User: The target is an MD-2-related lipid-recognition domain-containing protein from Tetranychidae.

Target sequence: MYNQLYLLLSTLLISTCSALEYRDCGNGQVKGIKVDVCDSDQETCVLTKGKPFQVELDFIPEHDADSVTFHVSSLVFGFPVELPVENNDACGQNLIECPVKAGKRTKFTYEGKVDEAIPMSSVTVVFNLKSGDTELACVESDLELQDPTPEDKKEDEQLTHQEL

Starting nanobody, numbered sequentially along the chain: QVQLQESGGGLVQPGGSLRLSCAASGRSGTAIIASWFRQAPGKEREFVAVAAFSDGYKFYADSVQGRFTVSRDDAKNTVYLQMNSLKPEDTAVYYCAIEFKDPDGQDDGYWGQGTQVTVSA

This is the structural model for those sequences.
Amino acid sequence: MYNQLYLLLSTLLISTCSALEYRDCGNGQVKGIKVDVCDSDQETCVLTKGKPFQVELDFIPEHDADSVTFHVSSLVFGFPVELPVENNDACGQNLIECPVKAGKRTKFTYEGKVDEAIPMSSVTVVFNLKSGDTELACVESDLELQDPTPEDKKEDEQLTHQEL
Amino acid sequence: QVQLQESGGGLVQPGGSLRLSCAASGRSGTAIIASWFRQAPGKEREFVAVAAFSDGYKFYADSVQGRFTVSRDDAKNTVYLQMNSLKPEDTAVYYCAIEFKDPDGQDDGYWGQGTQVTVSA
Repeated sequence: MYNQLYLLLSTLLISTCSALEYRDCGNGQVKGIKVDVCDSDQETCVLTKGKPFQVELDFIPEHDADSVTFHVSSLVFGFPVELPVENNDACGQNLIECPVKAGKRTKFTYEGKVDEAIPMSSVTVVFNLKSGDTELACVESDLELQDPTPEDKKEDEQLTHQEL
Repeated sequence: QVQLQESGGGLVQPGGSLRLSCAASGRSGTAIIASWFRQAPGKEREFVAVAAFSDGYKFYADSVQGRFTVSRDDAKNTVYLQMNSLKPEDTAVYYCAIEFKDPDGQDDGYWGQGTQVTVSA
């Protein structure tokens, strides 16, 4: 009986450790960010290149929006460079509840992956949610990148090779 | 210790071509990213192109996609920007920037001095 309570408390404590440190570049719409592989007691989130990770962004938009796109930029020599995303339609992919309502606390979810070919060991990422030209949220975060281990490479070789 | 030197700028007519070069000298380590930026008078510096050397990744600003090509020559430690079908809107000072991987764990980025490109009838 009390062993089950002990497990529930342990699970609850583990789930609170995923918060990401970020800087607001919008108007304070973002209330929190969680990244499943990041530990909240670390100052800098460490991502493994080529390994998927899940982001949960919690925000309160200032504007109603029928459409939402997300945009990821990396600072390259101090300048934001928007990275290509195959499909940035958050509504169409059900990454967010649409339409978005001003003042309603809203959750955006996204599965990301850092390209294994990225040579840098650290990066500053700028993340935007937009509806047309209207900014719904903006955050900036510093991330560290580590190379995959031999174990990671075995998994990636099955997924990333295009043998013809 | 690393110094970047740009060359190949100049005056060209609309529809013409130029190739910019960015040569790194000094103790440079392994170059990991090369980028090109440009700045027109009275405007902010803007991104043009980036190449990552480990996988051949390249990415271009929409305004130059299909007209500009980044390449390199590892034997000469030189990065190029081939600019074709030039338009008056391409008139700017062009800057290269290269980030090198330092074996001691700090990646360092360097900027060139800039080279003027003028596209004028």

All structures and binding verdicts here come from computation rather than measurement.

Would swapping the starting design for the F59->Q variant improve predicted binding?

Reply: No, it's a lateral change. In the binder's CDR2, F59 rests against target P84. Q59 instead contacts target V81 and hydrogen-bonds to the backbone of E82, apparently an even trade. The starting design remains the baseline.

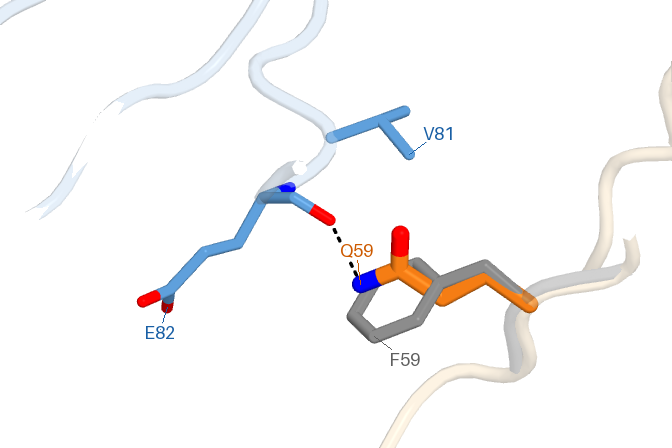
F59->Q near target V81 and E82, with the old binder overlaid on the new pose, the old side chain gray, the new orange and target residues blue. Throughout, dashed lines are the polar contacts of just the one model drawn; some don't hold up in repeat predictions, and the text doesn't count them.

User: What is the predicted binding consequence of F59->D/E99->K?

Reply: Decline. In the baseline, F59 meets target P84, and E99 in CDR3 lies against target F77. The variant has no reliable pose. Adding a charge beside proline or reversing one beside phenylalanine could each be responsible.

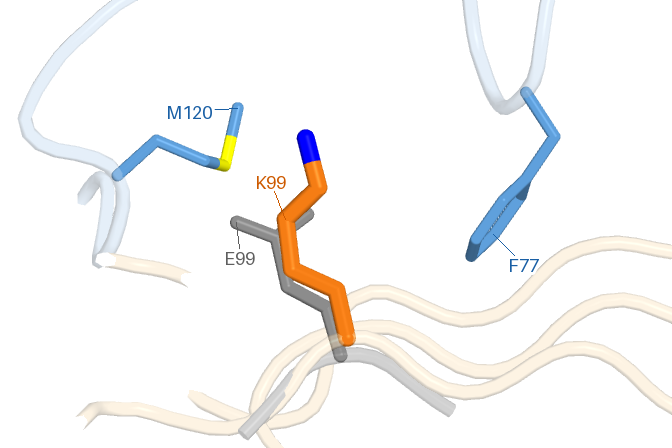
E99->K with target F77 and M120.

User: What is the expected affinity change for F59->H/I98->Y?

Reply: None to speak of. H59 keeps a ring against target P84 and adds a hydrogen bond to the E82 backbone. In CDR3, Y98 only grazes target F77, as I98 does. The baseline stands.

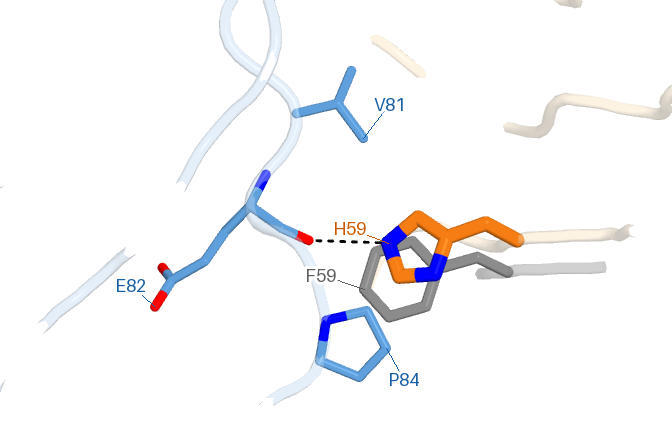
F59->H with target V81, E82 and P84.

User: Summarise the modelled binding consequence of A52->E/Y57->T.

Reply: Reduced binding. Both positions are in CDR2, where A52 sits against target P119 and Y57 has no consistent target contact. The variant's placement is uncertain. A larger, charged side chain may fit poorly beside the proline, but losing the tyrosine could also matter.

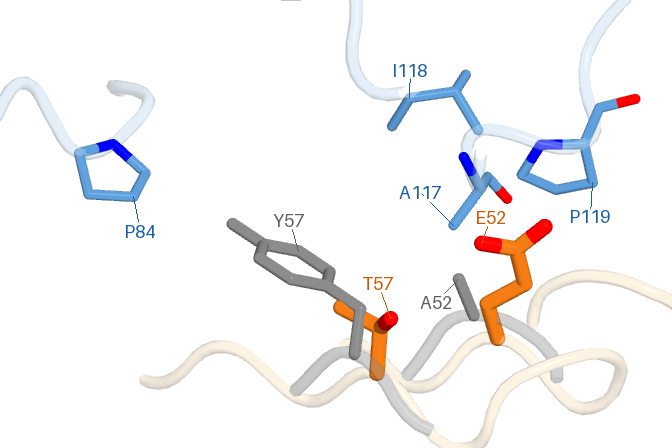
A52->E/Y57->T overlaid on the earlier design's pose, with target P84, A117, I118 and P119.

User: Would replacing the baseline with I33->L/G109->E improve predicted binding?

Reply: Yes, an improvement. In CDR1, I33 contacts target M120, while L33 reaches F77 as well. In CDR3, G109 hardly meets F77, but E109 packs against it, presumably through its methylene groups. Fuller burial of that ring may explain the gain, though neither edit can be credited alone. This variant becomes the baseline.

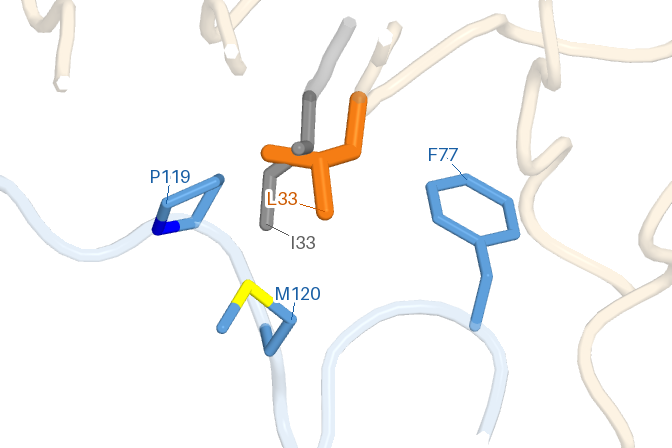
I33->L with target F77, P119 and M120.

User: Give a verdict on the predicted effect of S35->L/Y57->W on binding.

Reply: Decline. The binder's small S35, in CDR1, already touches target F77, and Y57 brushes target I118. With both enlarged, no dependable pose emerges. Leucine might crowd F77, or tryptophan might fit badly by I118.

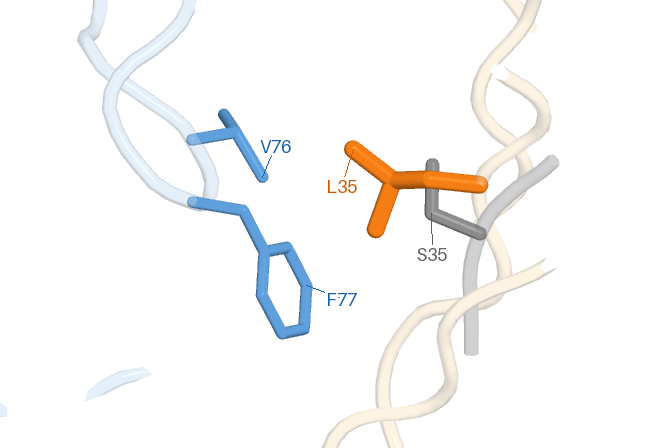
S35->L with target V76 and F77.

User: How is affinity expected to change with L33->W/E109->D?

Reply: A large decrease. Baseline L33 contacts target F77 and M120, and E109 also leans on F77. The variant cannot be placed with confidence. Tryptophan may be too bulky and aspartate too short, but their effects are not separated.

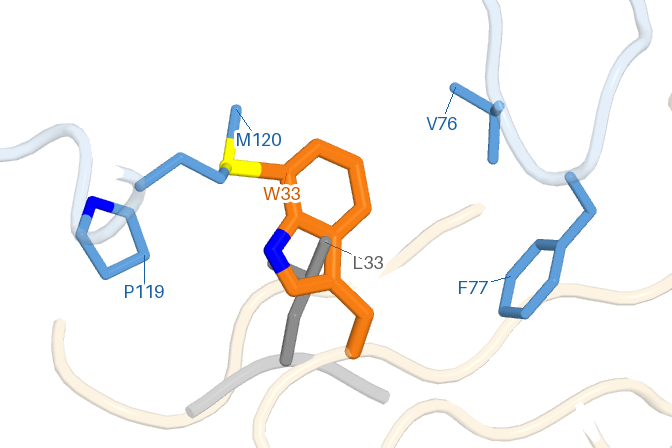
L33->W with target V76, F77, P119 and M120.

User: Sum up the predicted binding of F59->Y/I98->T.

Reply: Reduced binding. In this baseline, F59 covers target V81 and P84, while I98 skims F77. The variant lacks a trustworthy pose. Both positions have tolerated other substitutions, and the contacts don't explain this loss.

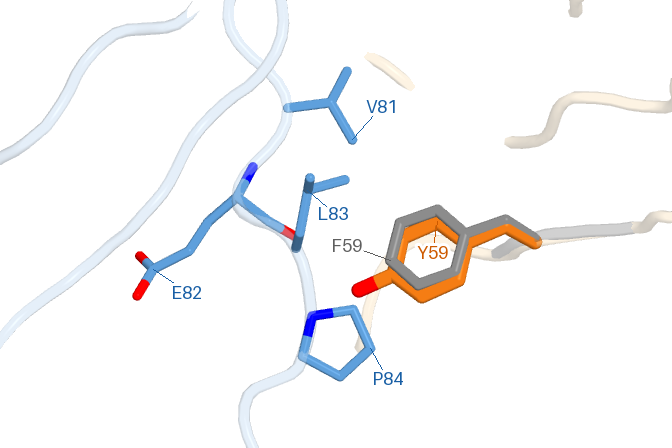
F59->Y overlaid on the earlier design's pose, with target V81, E82, L83 and P84.

User: Would moving to I32->M/E109->W improve predicted binding?

Reply: No, a setback. I32, in CDR1, makes only glancing contact with target P119, whereas E109 lies against F77. No convincing pose results. Tryptophan may not fit where glutamate does, although the methionine could share the blame.

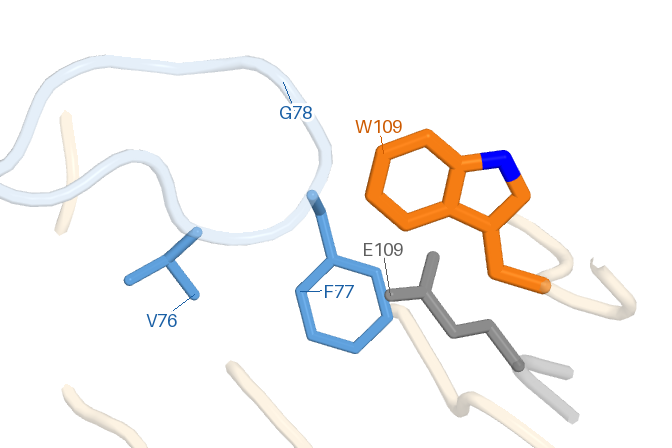
E109->W with target V76, F77 and G78.

User: What does D55->N do to predicted binding?

Reply: Improvement. D55, in CDR2, scarcely reaches target A117, but N55 hydrogen-bonds to its backbone. Asparagine is similar in size, drops the charge and can donate a hydrogen bond, which plausibly suits a backbone carbonyl. Framework F47 also gains contact with target V76. This is the new baseline.

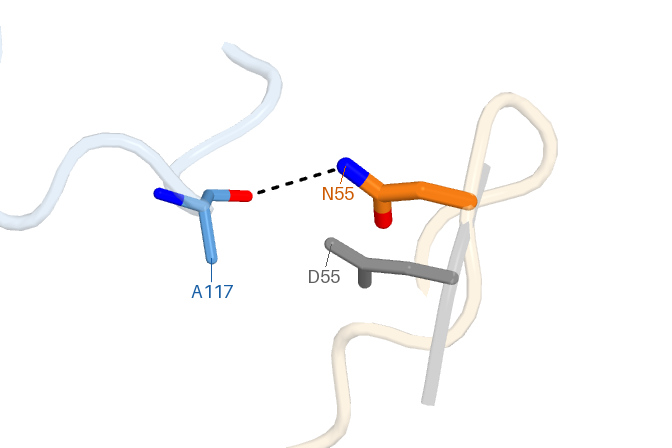
D55->N with target A117.

User: What affinity change is expected from I32->T?

Reply: None to speak of. Neither isoleucine nor threonine holds a lasting target contact here, which probably explains the indifference. The baseline keeps I32.

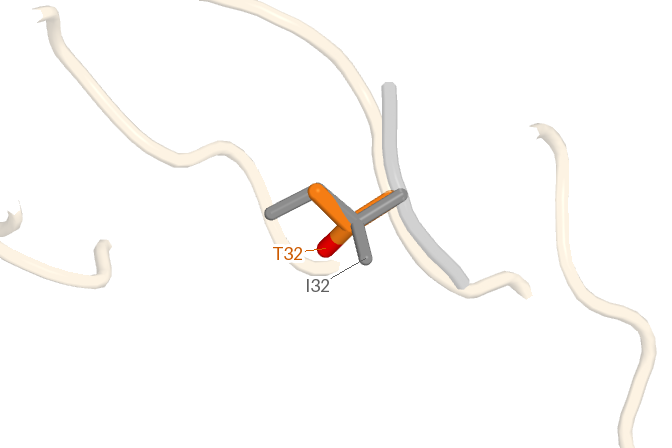
I32->T, with no target residue close enough to be drawn.

User: Summarise the computed binding consequence of Y57->I.

Reply: Greatly reduced binding. In the current baseline, Y57 lies across target A117, I118 and P119. I57 has no stable contact with the target, and binder F47 loses V76. Hydrophobicity alone seems insufficient: this loop appears to suit tyrosine's reach and flat ring.

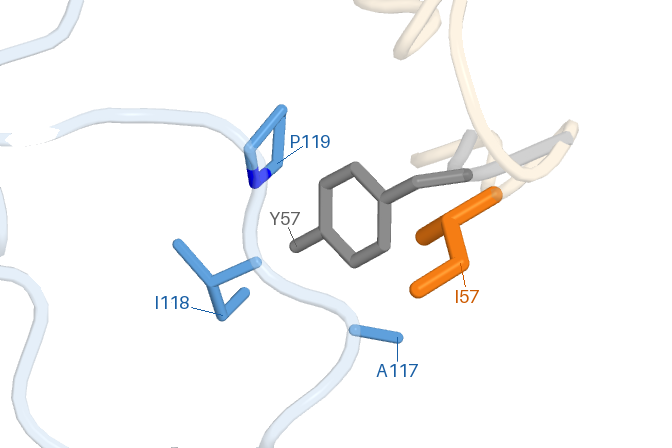
Y57->I with target A117, I118 and P119.

User: Would trading the baseline for E109->Y improve predicted binding?

Reply: No, a setback. Y109 contacts target F77 just as E109 does, but binder F47 loses V76. The rigid ring may nudge the binder out of position, so an aromatic target residue does not necessarily call for another aromatic partner.

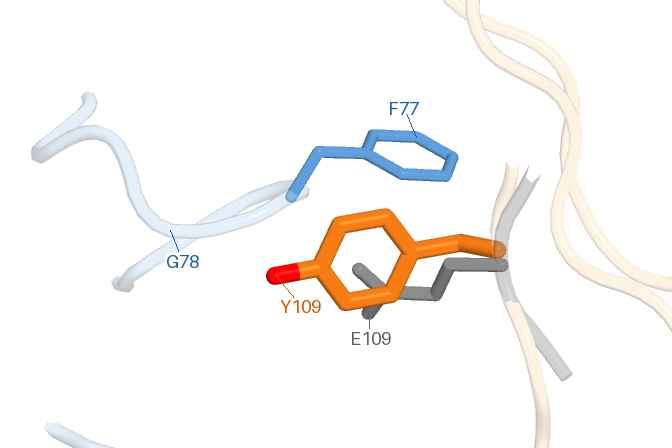
E109->Y with target F77 and G78.

User: Describe the predicted binding effect of Y57->L/D104->G.

Reply: Decline. Where Y57 spans target A117, I118 and P119, L57 merely brushes I118, and binder F47 again loses V76. Position 104, in CDR3, has no persistent target contact either way. Given the isoleucine result, the missing tyrosine is the likelier cause.

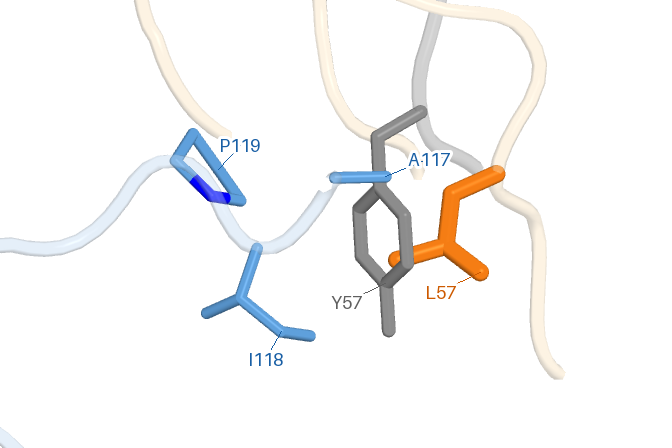
Y57->L with target A117, I118 and P119.

User: What is the expected affinity change for I32->T/A52->G?

Reply: An increase. T32 now grazes target P119, where I32 has no regular contact, and G52 touches P119 more lightly than A52 does. Since I32->T alone is neutral on this baseline, A52->G probably drives the gain, alone or together with it. The contacts offer no clear reason, though removing the methyl group might let the loops settle together. Both edits are kept.

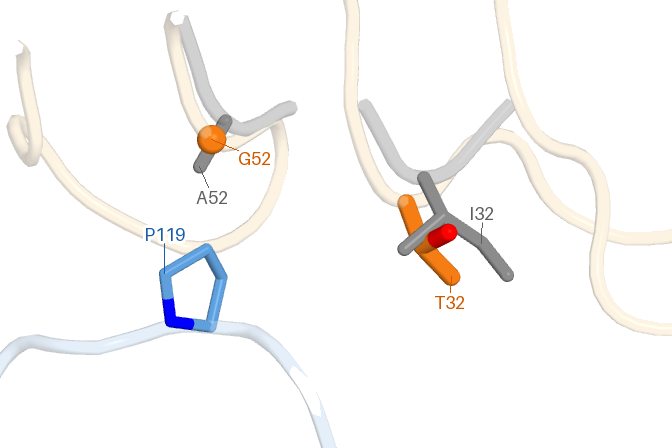
I32->T/A52->G with target P119.

User: Which design comes out best overall?

Reply: That last variant, which carries I32->T/I33->L/A52->G/D55->N/G109->E. It is predicted to bind far better than the start, with moderate confidence in the modelled interface.

Final sequence: QVQLQESGGGLVQPGGSLRLSCAASGRSGTATLASWFRQAPGKEREFVAVAGFSNGYKFYADSVQGRFTVSRDDAKNTVYLQMNSLKPEDTAVYYCAIEFKDPDGQDDEYWGQGTQVTVSA

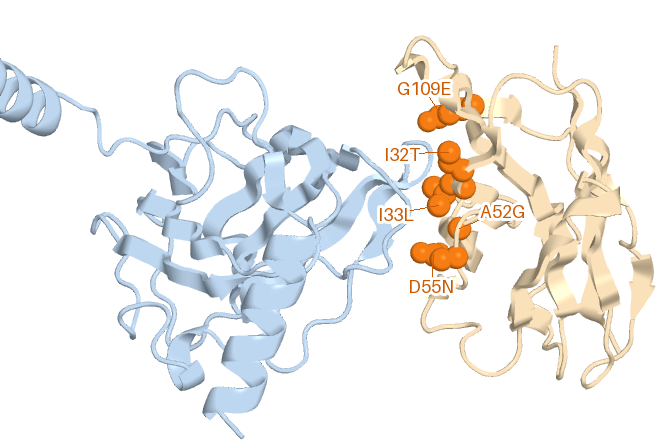
The final complex, with the target pale blue, the binder pale orange and side chains that differ from the start as orange spheres.

User: What does this target want from a binder?

Reply: The predictions favor close, mostly nonpolar packing around target F77, supplied by binder L33, S35, F37, A97, E99, E109 and W111. The framework also covers the neighboring strand residues: F37 meets target V76 and F79, R45 and W111 meet F79, and F47 meets V81. Glutamate is preferred to tyrosine at binder position 109, and leucine at 33 bridges target F77, P119 and M120.

Along the target's A117 to P119 loop, the predictions favor tyrosine at binder position 57, asparagine at 55 for a backbone hydrogen bond, and probably glycine at 52. Position 59, near target V81 and P84, is more forgiving, with glutamine and histidine variants matching phenylalanine.

The edits to avoid are aliphatic replacements for Y57 and tyrosine at 109. Extra bulk at 33, 35 or 52, tryptophan at 57 or 109, aspartate at 59 or 109, and lysine at 99 are also suspect, though each appears only in paired edits with weaker predicted binding.